Designing a nanobody against a Bacillaceae LysR regulator

The surface this nanobody covered was a patchwork of helix, strand and loop, with charged side chains scattered among hydrophobic ones. It belongs to a DNA-binding transcriptional regulator of the LysR family from Bacillaceae, and the sequence used may be a single domain of that protein. Every structure here was computed, and every binding outcome was inferred from those structures without measurement.

Target sequence: MIKEGKYDLAIILDQKQEDPDLNFITIKEEQLVLVAKPDHHLVRFDHVSIKDLSGEKLIVTEQRCSYREIIENLYRSHAIRLEYSIELESIEAIKRCVSYGLGIAFLPLMTVVEEIKKGELACIPLSHPELNIYLQLVYHKKKWIPQSMQQLLNLLFLTGKS

Starting nanobody: QVKLQESGGGLVQPGESLTLSCAVSVRLNEDTQMGWYRQAPGKQREMVASISDSGNAIYLDSVKGRFTVSRDNTKNTVKLQMNSLKPEDTAIYYCNAIDLSGPKARFYWGQGTQVTVSS

Modelled complex:
């Protein structure tokens, strides 16, 4: 993608990473949260561990999605078989299926905040460092960048000051 | 930091009512999901009721029709009206808040208030 020269600039939502040829600028912190229909049996606990997910049906995004890989690695590292019921390309379709009780899903918090506020979805209280993700701007360190993109980068550096 | 303070617990007879109240240290708004949990002796904590900013409430099946959760954003309080109390309702009741305003969902708990329903 960027390394292959197809794109000058990309926005990704992923764990923090390093590459000798790329610059990564964190725009915003995010969290992958586990959501279910509000009366799901895991919602009522004050803490749920990764091992408690064994046997739960997981609704997953398409295989190339970066946070799907995060979840697959998390299950593998805890020796838990990933048991998915449905693979969907749309976050909105995933949310509808979760609300109907077809499974649980890991989604970025920002994509489900409104449904949680409305009581249409509930957050299962599971926390793990690998679920921390970041909205990031990515560009090649040495590739020429148009002046309009340089101005955008300068603006983002200023807004990242706090 | 959100701080939660419960009050209103006590000892009551079966069939009586209690009102629990939770004072919240920050202004309640659309980014704050509130709820009540309880922990009976020897059991894991369980959700009893939750209420969104829009007023949508969710209840544990065994308390539906007997308990009512409400929130008053102007007073920064959340209440649990408990009617027709039964001995199985005996537990420590905790107020809970989920803060959705930041990049991570943050969970906060009060210290709890004891409700005992004698026979």
């Amino acid at each position: 993608m960027i390394k292959e020269g197809k794109y000058d600039l990309a926005i990704i939502l992923d764990q923090k990473q390093e590459d000798p040829d790329l610059n990564f600028i964190t725009i915003k912190e995010e969290q992958l949260v586990l959501v279910a229909k509000p009366d799901h049996h895991l919602v009522r606990f004050d803490h749920v561990s990764i091992k408690d997910l064994s046997g739960e049906k997981l609704i997953v995004t398409e295989q190339r999605c970066s946070y799907r890989e995060i979840i697959e690695n998390l299950y593998r590292s805890h020796a838990i078989r990933l048991e998915y019921s449905i693979e969907l390309e749309s976050i909105e379709a995933i949310k509808r299926c979760v609300s109907y009780g077809l499974g649980i899903a890991f989604l970025p918090l920002m994509t489900v905040v409104e449904e949680i506020k409305k009581g249409e979805l509930a957050c299962i209280p599971l926390s793990h460092p690998e679920l921390n993700i970041y909205l990031q701007l990515v560009y090649h360190k040495k590739k020429w960048i148009p002046q309009s993109m340089q101005q955008l980068l300068n603006l983002l550096f200023l807004t990242g000051k706090s | 930091q959100v701080k939660l303070q419960e009050s209103g617990g006590g000892l009551v007879q079966p069939g009586e009512s209690l009102t629990l109240s939770c004072a919240v240290s920050v202004r309640l708004n659309e980014d704050t999901q509130m709820g009540w949990y309880r922990q009976a002796p020897g059991k894991q904590r369980e959700m009893v009721a939750s209420i969104s900013d829009s007023g949508n409430a969710i209840y544990l099946d065994s308390v539906k029709g007997r308990f009512t959760v409400s929130r008053d954003n102007t007073k920064n309080t959340v209440k649990l009206q408990m009617n027709s109390l039964k001995p199985e309702d005996t537990a420590i009741y905790y107020c809970n808040a989920i803060d959705l305003s930041g990049p991570k969902a943050r969970f906060y708990w009060g210290q709890g208030t004891q409700v005992t329903v004698s026979s």

Residues are numbered sequentially along each chain, without an antibody numbering scheme. At the start, the binder's CDR1 and CDR2 reached the end of a target helix at K117 and K118, while CDR3 ran from the helix residue I116 to a strand carrying E29 and Q31. The binder's framework lay against a target loop made of R44, F45 and D46. A script chose the edits, and each design was made from the best one so far, called the parent, and compared with it.

The first design carried N56R in CDR2, and predicted binding was essentially unchanged. The asparagine had made a hydrogen bond to the backbone of target K118. The longer arginine bonded to the backbone of G119 instead and rested against that residue, while binder Q33 picked up contact with target I116. One backbone bond seems to have been traded for a similar one, and the parent stayed.

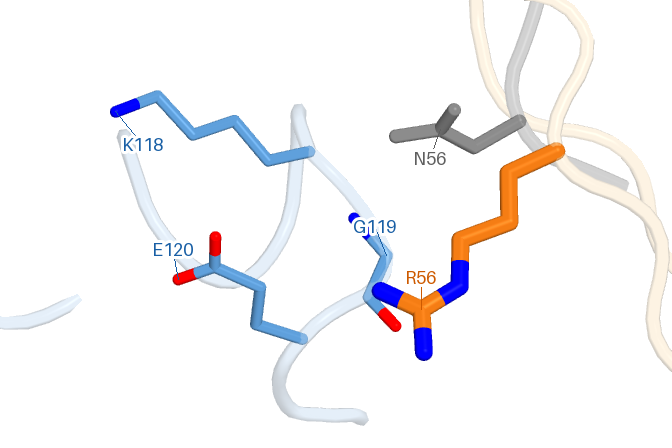
N56R beside target K118, G119 and E120, with the old side chain in gray, the new one in orange and target residues in blue. Here and below, any dashes link polar atoms that lie close in one sampled model; the discussion ignores those that don't recur across predictions.

F107D, in CDR3, was predicted to be tolerated, with no gain. The phenylalanine ring had lain against target P125, and the aspartate found no lasting partner. In the framework, Y37 gained contact with target D46, and Q44 bonded to the backbone of target H47. Either the ring contributed little or these contacts made up for it. The edit was not kept.

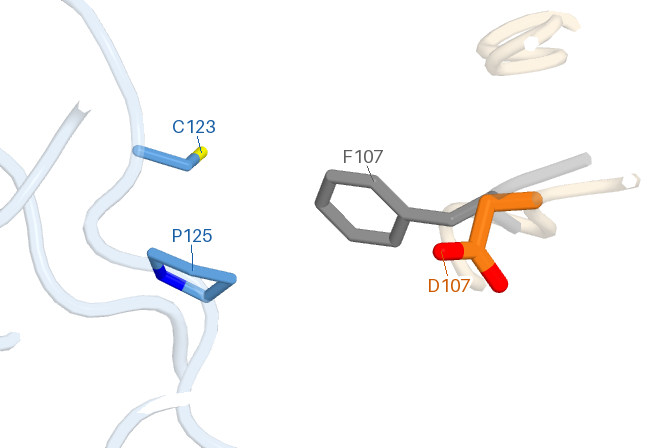
F107D with target C123 and P125.

L100F and K104S, made together in CDR3, came out behind in the prediction. In the parent, L100 had sat against target I116 and K104 against target Q31. With a bulkier ring at one position and a much shorter side chain at the other, the model could not place the binder reliably. Either edit could have been responsible, and both were dropped.

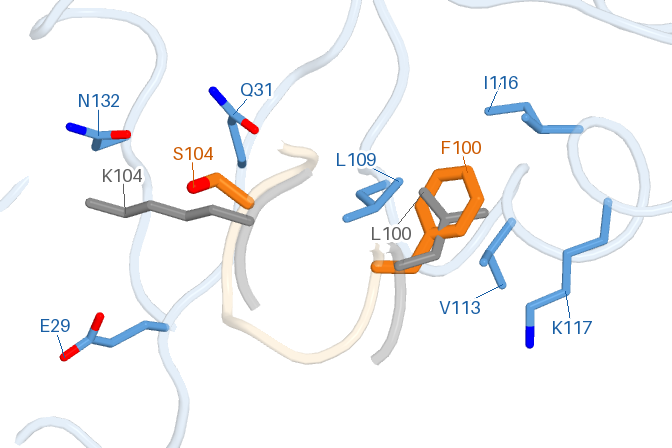
L100F and K104S among target residues including E29, Q31, I116 and K117.

Pairing E30Q in CDR1 with S52Y in CDR2 left the design level with the parent in the prediction. Binder position 30 only grazed target K117, with or without its charge. Serine 52 had just brushed target K117, K118 and G119, and tyrosine made fuller contact with them. There was evidently room for a large residue, but the pair brought no advantage and the parent remained.

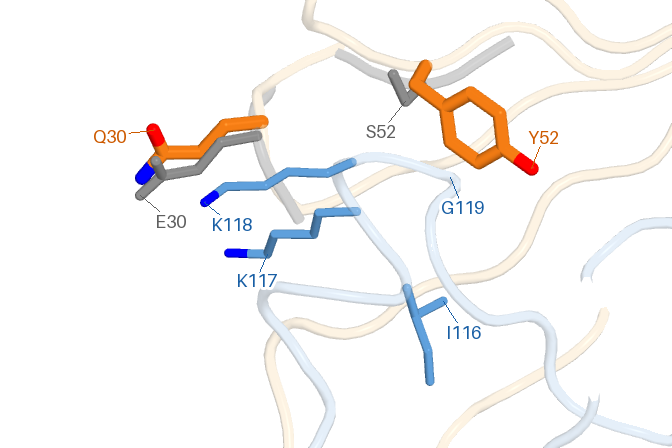
S52Y and E30Q, with target I116, K117, K118 and G119.

With E30L in CDR1, the binder was about as likely to bind as before, by the model. The glutamate's faint contact with target K117 gave way to a leucine with no consistent partner. Framework M47 also lost its contact and backbone hydrogen bond with target R44, at no evident cost. Binder position 30 looked peripheral, and the edit was left behind.

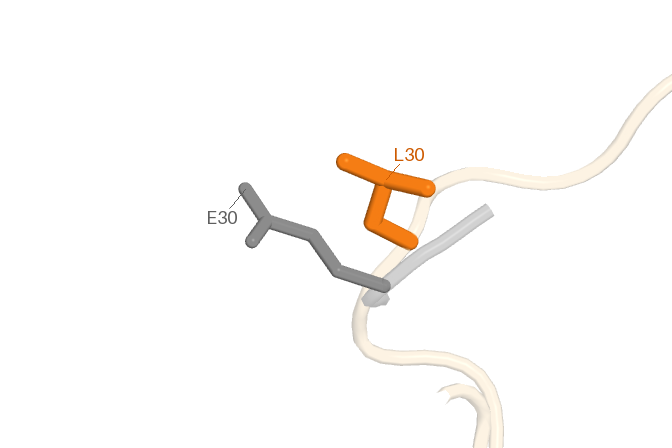
E30L, with the old binder laid onto the new pose and no target residue close enough to draw.

S52D in CDR2 reduced predicted binding. The serine's light contact with target K117, K118 and G119 was replaced by an uncertain pose. An acid beside two lysines might sound attractive, but a carboxylate this short may have been pressed against their hydrocarbon stems, or the backbone carbonyls at the helix end, without reaching their charged tips. The serine stayed.

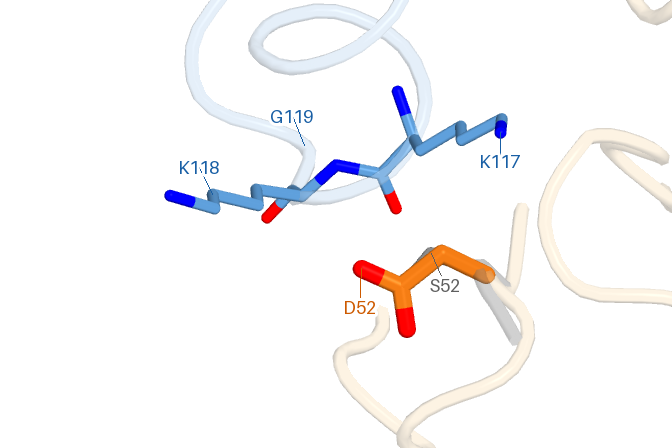
S52D laid onto the earlier design's pose, near target K117, K118 and G119.

The CDR3 edit L100Q was predicted to be damaging. Leucine had made a hydrophobic contact with target I116, and with glutamine the model no longer settled on a binding mode. The two side chains are similar in size, which suggests that a polar amide was a poor partner for this nonpolar spot. The parent was retained.

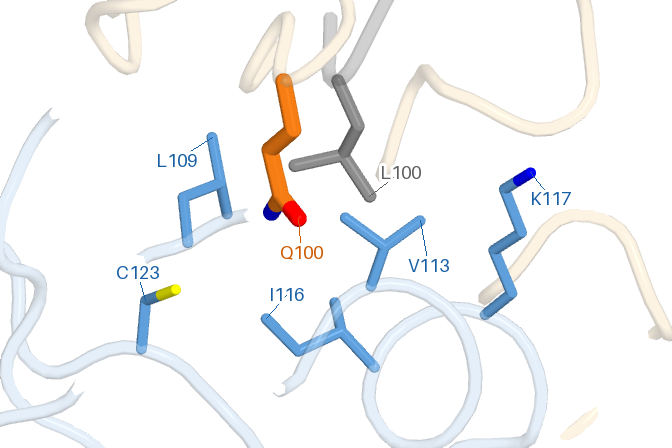
L100Q with target L109, V113, I116, K117 and C123.

S52V in CDR2 came out far ahead in the prediction. Where serine had only skimmed the helix end, valine nestled against target K117 and K118. Binder L100 added a contact with K117, and framework Y37 added one with target D46. Lysine has a long nonpolar stem, and a compact hydrophobic side chain probably suited those stems well. Tyrosine had also touched them without a gain, so shape may have mattered as much as contact. This design became the parent.

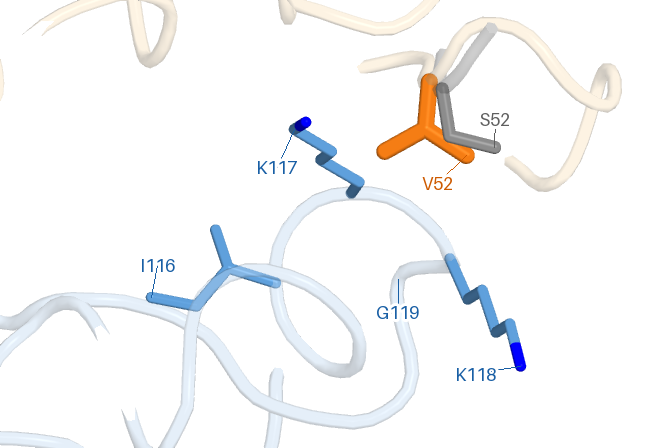
S52V beside target I116, K117, K118 and G119.

I58V, further along CDR2, made no real difference to predicted binding. Isoleucine had leaned on target P38, and valine kept that contact while also touching D39. Either branched hydrophobic residue seemed adequate here, and the parent kept its isoleucine.

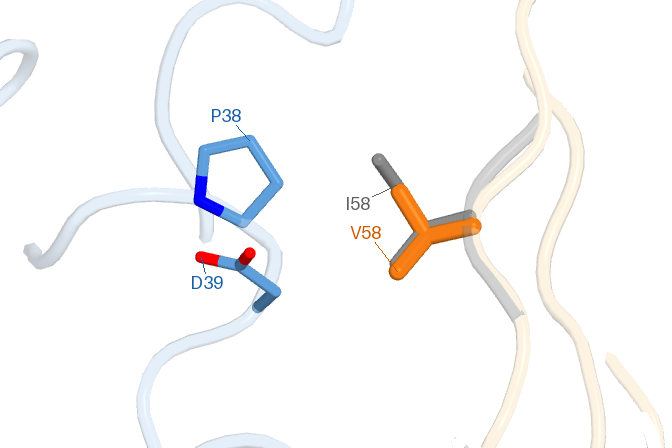
I58V with target P38 and D39.

The combination of V52A in CDR2 and P103K in CDR3 scored far below the parent in the prediction. The valine had contacted target K117 and K118, and the proline target E29, but the new design had no dependable pose. Alanine offers less surface to the lysine stems, and removing a proline can loosen a loop. Their effects could not be separated, and neither edit was carried forward.

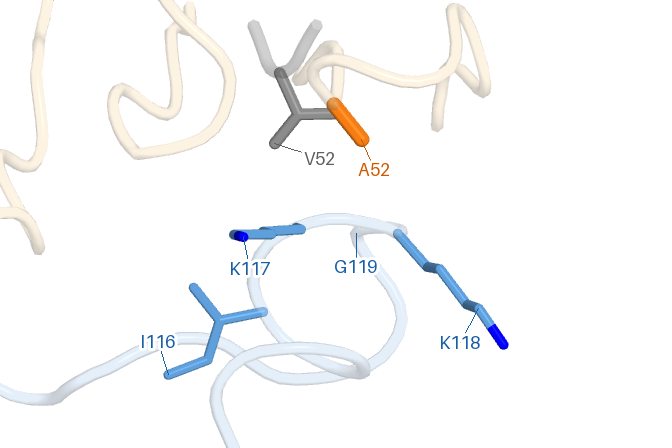
V52A with target I116, K117, K118 and G119.

L100V in CDR3 made the binder less likely to bind, by the model. Leucine had touched target I116 and K117, whereas valine touched L109 and I116. The rest of the interface shifted too. Binder E30 formed a salt bridge with target K117, F107 reached target C123, Y37 moved from target D46 to R44, and M47 lost its backbone bond to R44. Hydrophobicity alone was apparently not enough at position 100, where leucine's length and shape may have helped seat the binder. The leucine stayed.

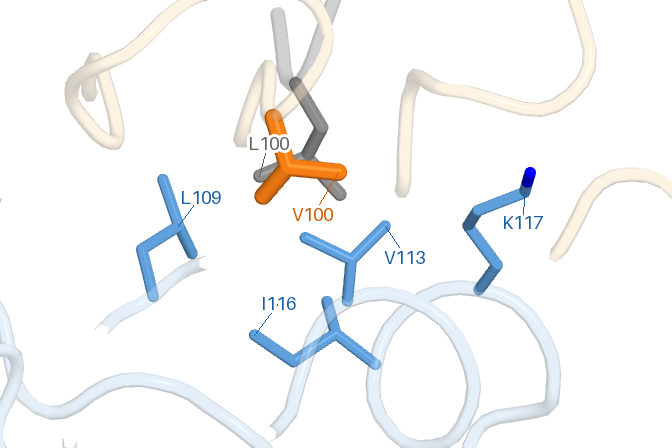
L100V with target L109, V113, I116 and K117.

A105Y, also in CDR3, was predicted to be advantageous. Alanine had contributed a backbone hydrogen bond to target Q31. Tyrosine preserved it and laid its ring against target L109, I116 and C123, while binder K104 gained a hydrogen bond to target N132. The ring probably covered a hydrophobic patch that a methyl group could not reach. This design took over as the parent, now carrying S52V and A105Y.

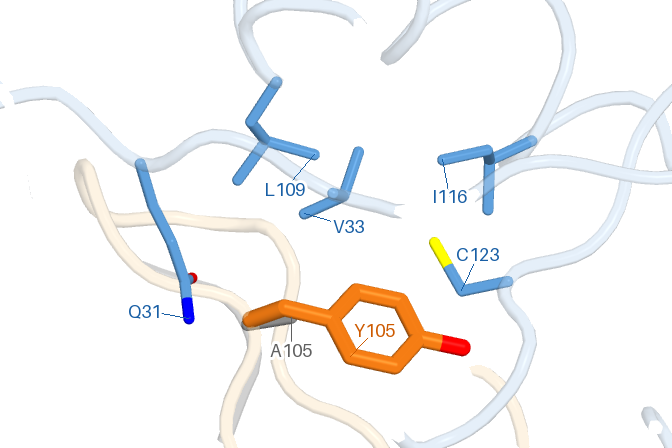
A105Y among target Q31, V33, L109, I116 and C123.

Predicted binding fell sharply with the CDR3 pair P103L and Y105W. The parent's proline had touched target E29, and its tyrosine had held both the Q31 backbone bond and the hydrophobic patch. After the edits, the model could not dock the binder with confidence. Tryptophan may have been too large, or leucine may have altered the loop, but neither was tested alone. Both were discarded.

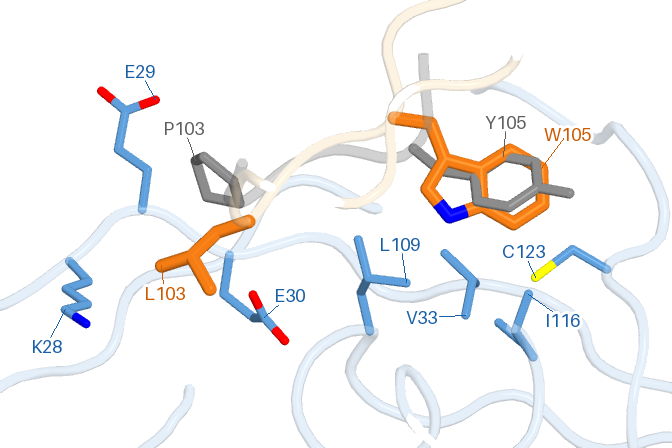
Y105W and P103L, with target residues including E29, L109, I116 and C123.

K104R in CDR3 scored about the same as the parent in the prediction. Lysine had hydrogen bonded to target N132. Arginine lay along target E29, Q31 and N132, forming a salt bridge with E29 and a hydrogen bond to the backbone of target E30. The richer contacts brought no benefit, perhaps because exposed polar groups are already well satisfied by water. The lysine was kept.

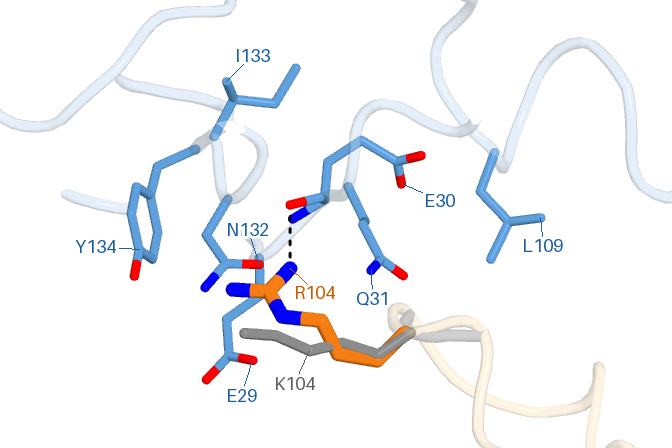
K104R with target residues including E29, E30, Q31 and N132.

D31T and Q33R, both in CDR1, were predicted to be severely damaging. Binder D31 had formed a salt bridge with target K117, and Q33 had lightly touched target I116. No credible pose emerged for the variant. The pair removed an acid and added a base near a target lysine, a plausible reason for the loss, though the share of each edit is unknown. The parent stood.

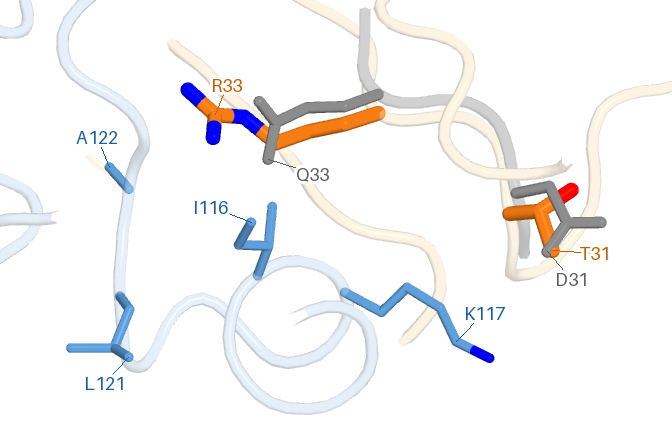
Q33R and D31T near target I116, K117, L121 and A122.

V52E in CDR2 left the binder much less likely to bind, by the model. Valine had rested on target K117, while the glutamate design could not be placed with any certainty. As with aspartate, the nearby lysines did not make an acid welcome, which suggests that this position faced their stems more than their charges. The valine stayed.

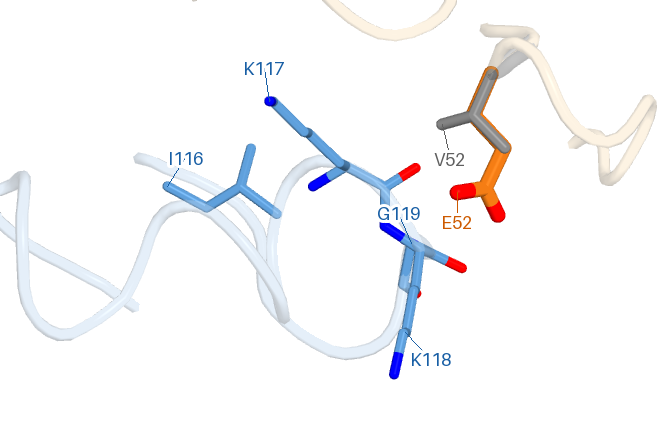
V52E laid onto the earlier design's pose, near target I116, K117, K118 and G119.

The model treated P103G in CDR3 as tolerated but no better. Proline's contact with target E29 gave way to glancing contacts with target K28, E30 and L109, and binder K104 lost its hydrogen bond to target N132. Neither the proline ring nor that bond appeared essential, so losing the ring alone is unlikely to explain the earlier setbacks involving position 103. The parent was unchanged.

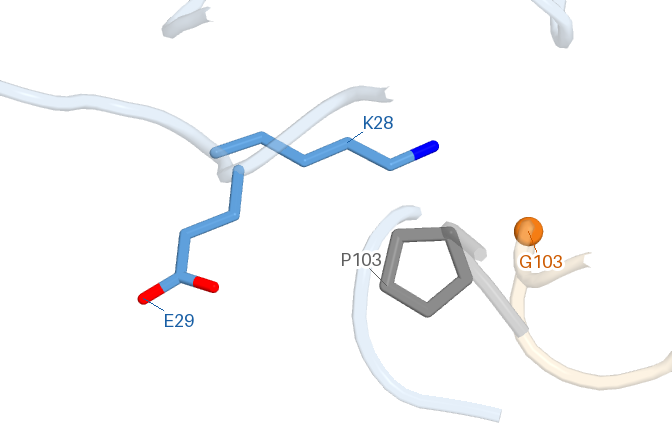
P103G with target K28 and E29.

N56R in CDR2 together with F107R in CDR3 improved predicted binding. In this parent N56 only brushed target K118, and the arginine settled against G119. At position 107, the ring's contact with target P125 was replaced by an arginine that lay against target D46 and hydrogen bonded to its backbone, while binder P103 lost contact with target E29. A positive side chain plausibly suited that acidic spot. N56R alone had been neutral, but in a different parent, and F107R was never tried alone, so the gain belongs to the pair. Both edits were kept.

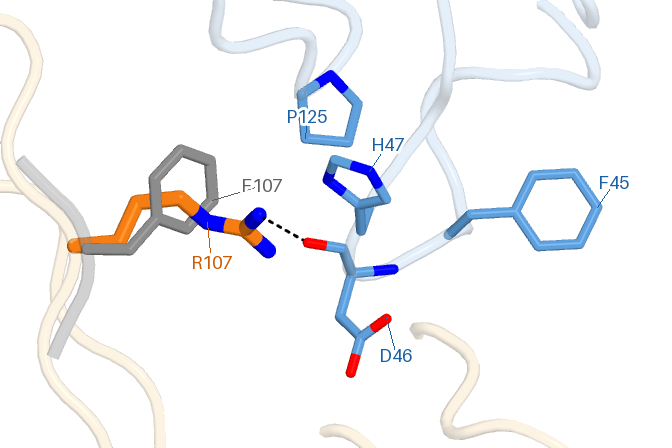
F107R with target F45, D46, H47 and P125.

That design was the best overall, carrying S52V, N56R, A105Y and F107R. It came out far ahead of the starting nanobody in the prediction, with a confidently modelled interface.

Final nanobody: QVKLQESGGGLVQPGESLTLSCAVSVRLNEDTQMGWYRQAPGKQREMVASIVDSGRAIYLDSVKGRFTVSRDNTKNTVKLQMNSLKPEDTAIYYCNAIDLSGPKYRRYWGQGTQVTVSS

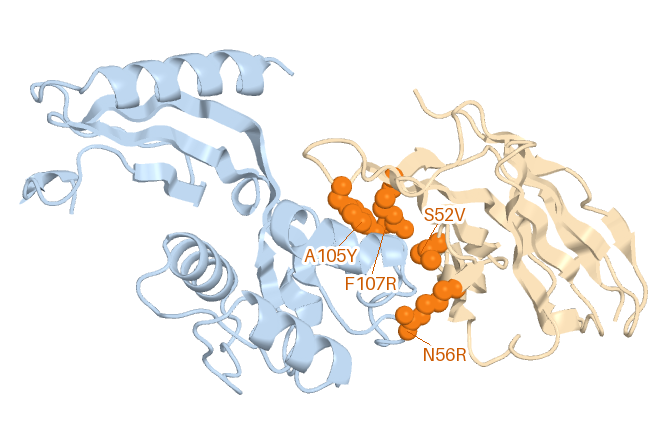
The final complex, with the target in pale blue, the binder in pale orange and the side chains that differ from the start as orange spheres.

For this target, the predictions favor well-fitted hydrophobic side chains around the helix. That means valine at binder position 52 against target K117 and K118, leucine at 100 against I116 and K117, and tyrosine at 105 over L109 and C123, with its backbone bonded to target Q31. Polar contacts surround these. Binder D31 pairs with target K117, and the framework meets the target's R44 to D46 loop, with salt bridges from binder R45 to target D46 and from binder E46 to target R44. Arginines at binder positions 56 and 107 are favored as a pair, while positions 30, 58, 103 and 104 each accept at least one alternative without gain.

The predictions argue against an acid at binder position 52 and against glutamine or valine at 100. They also disfavor the pairs L100F with K104S, V52A with P103K, P103L with Y105W, and D31T with Q33R, without singling out either member. Extra polar contacts alone did not reliably help, and the clearest predicted gains from single edits came from replacing a small side chain with one that fitted a nonpolar surface.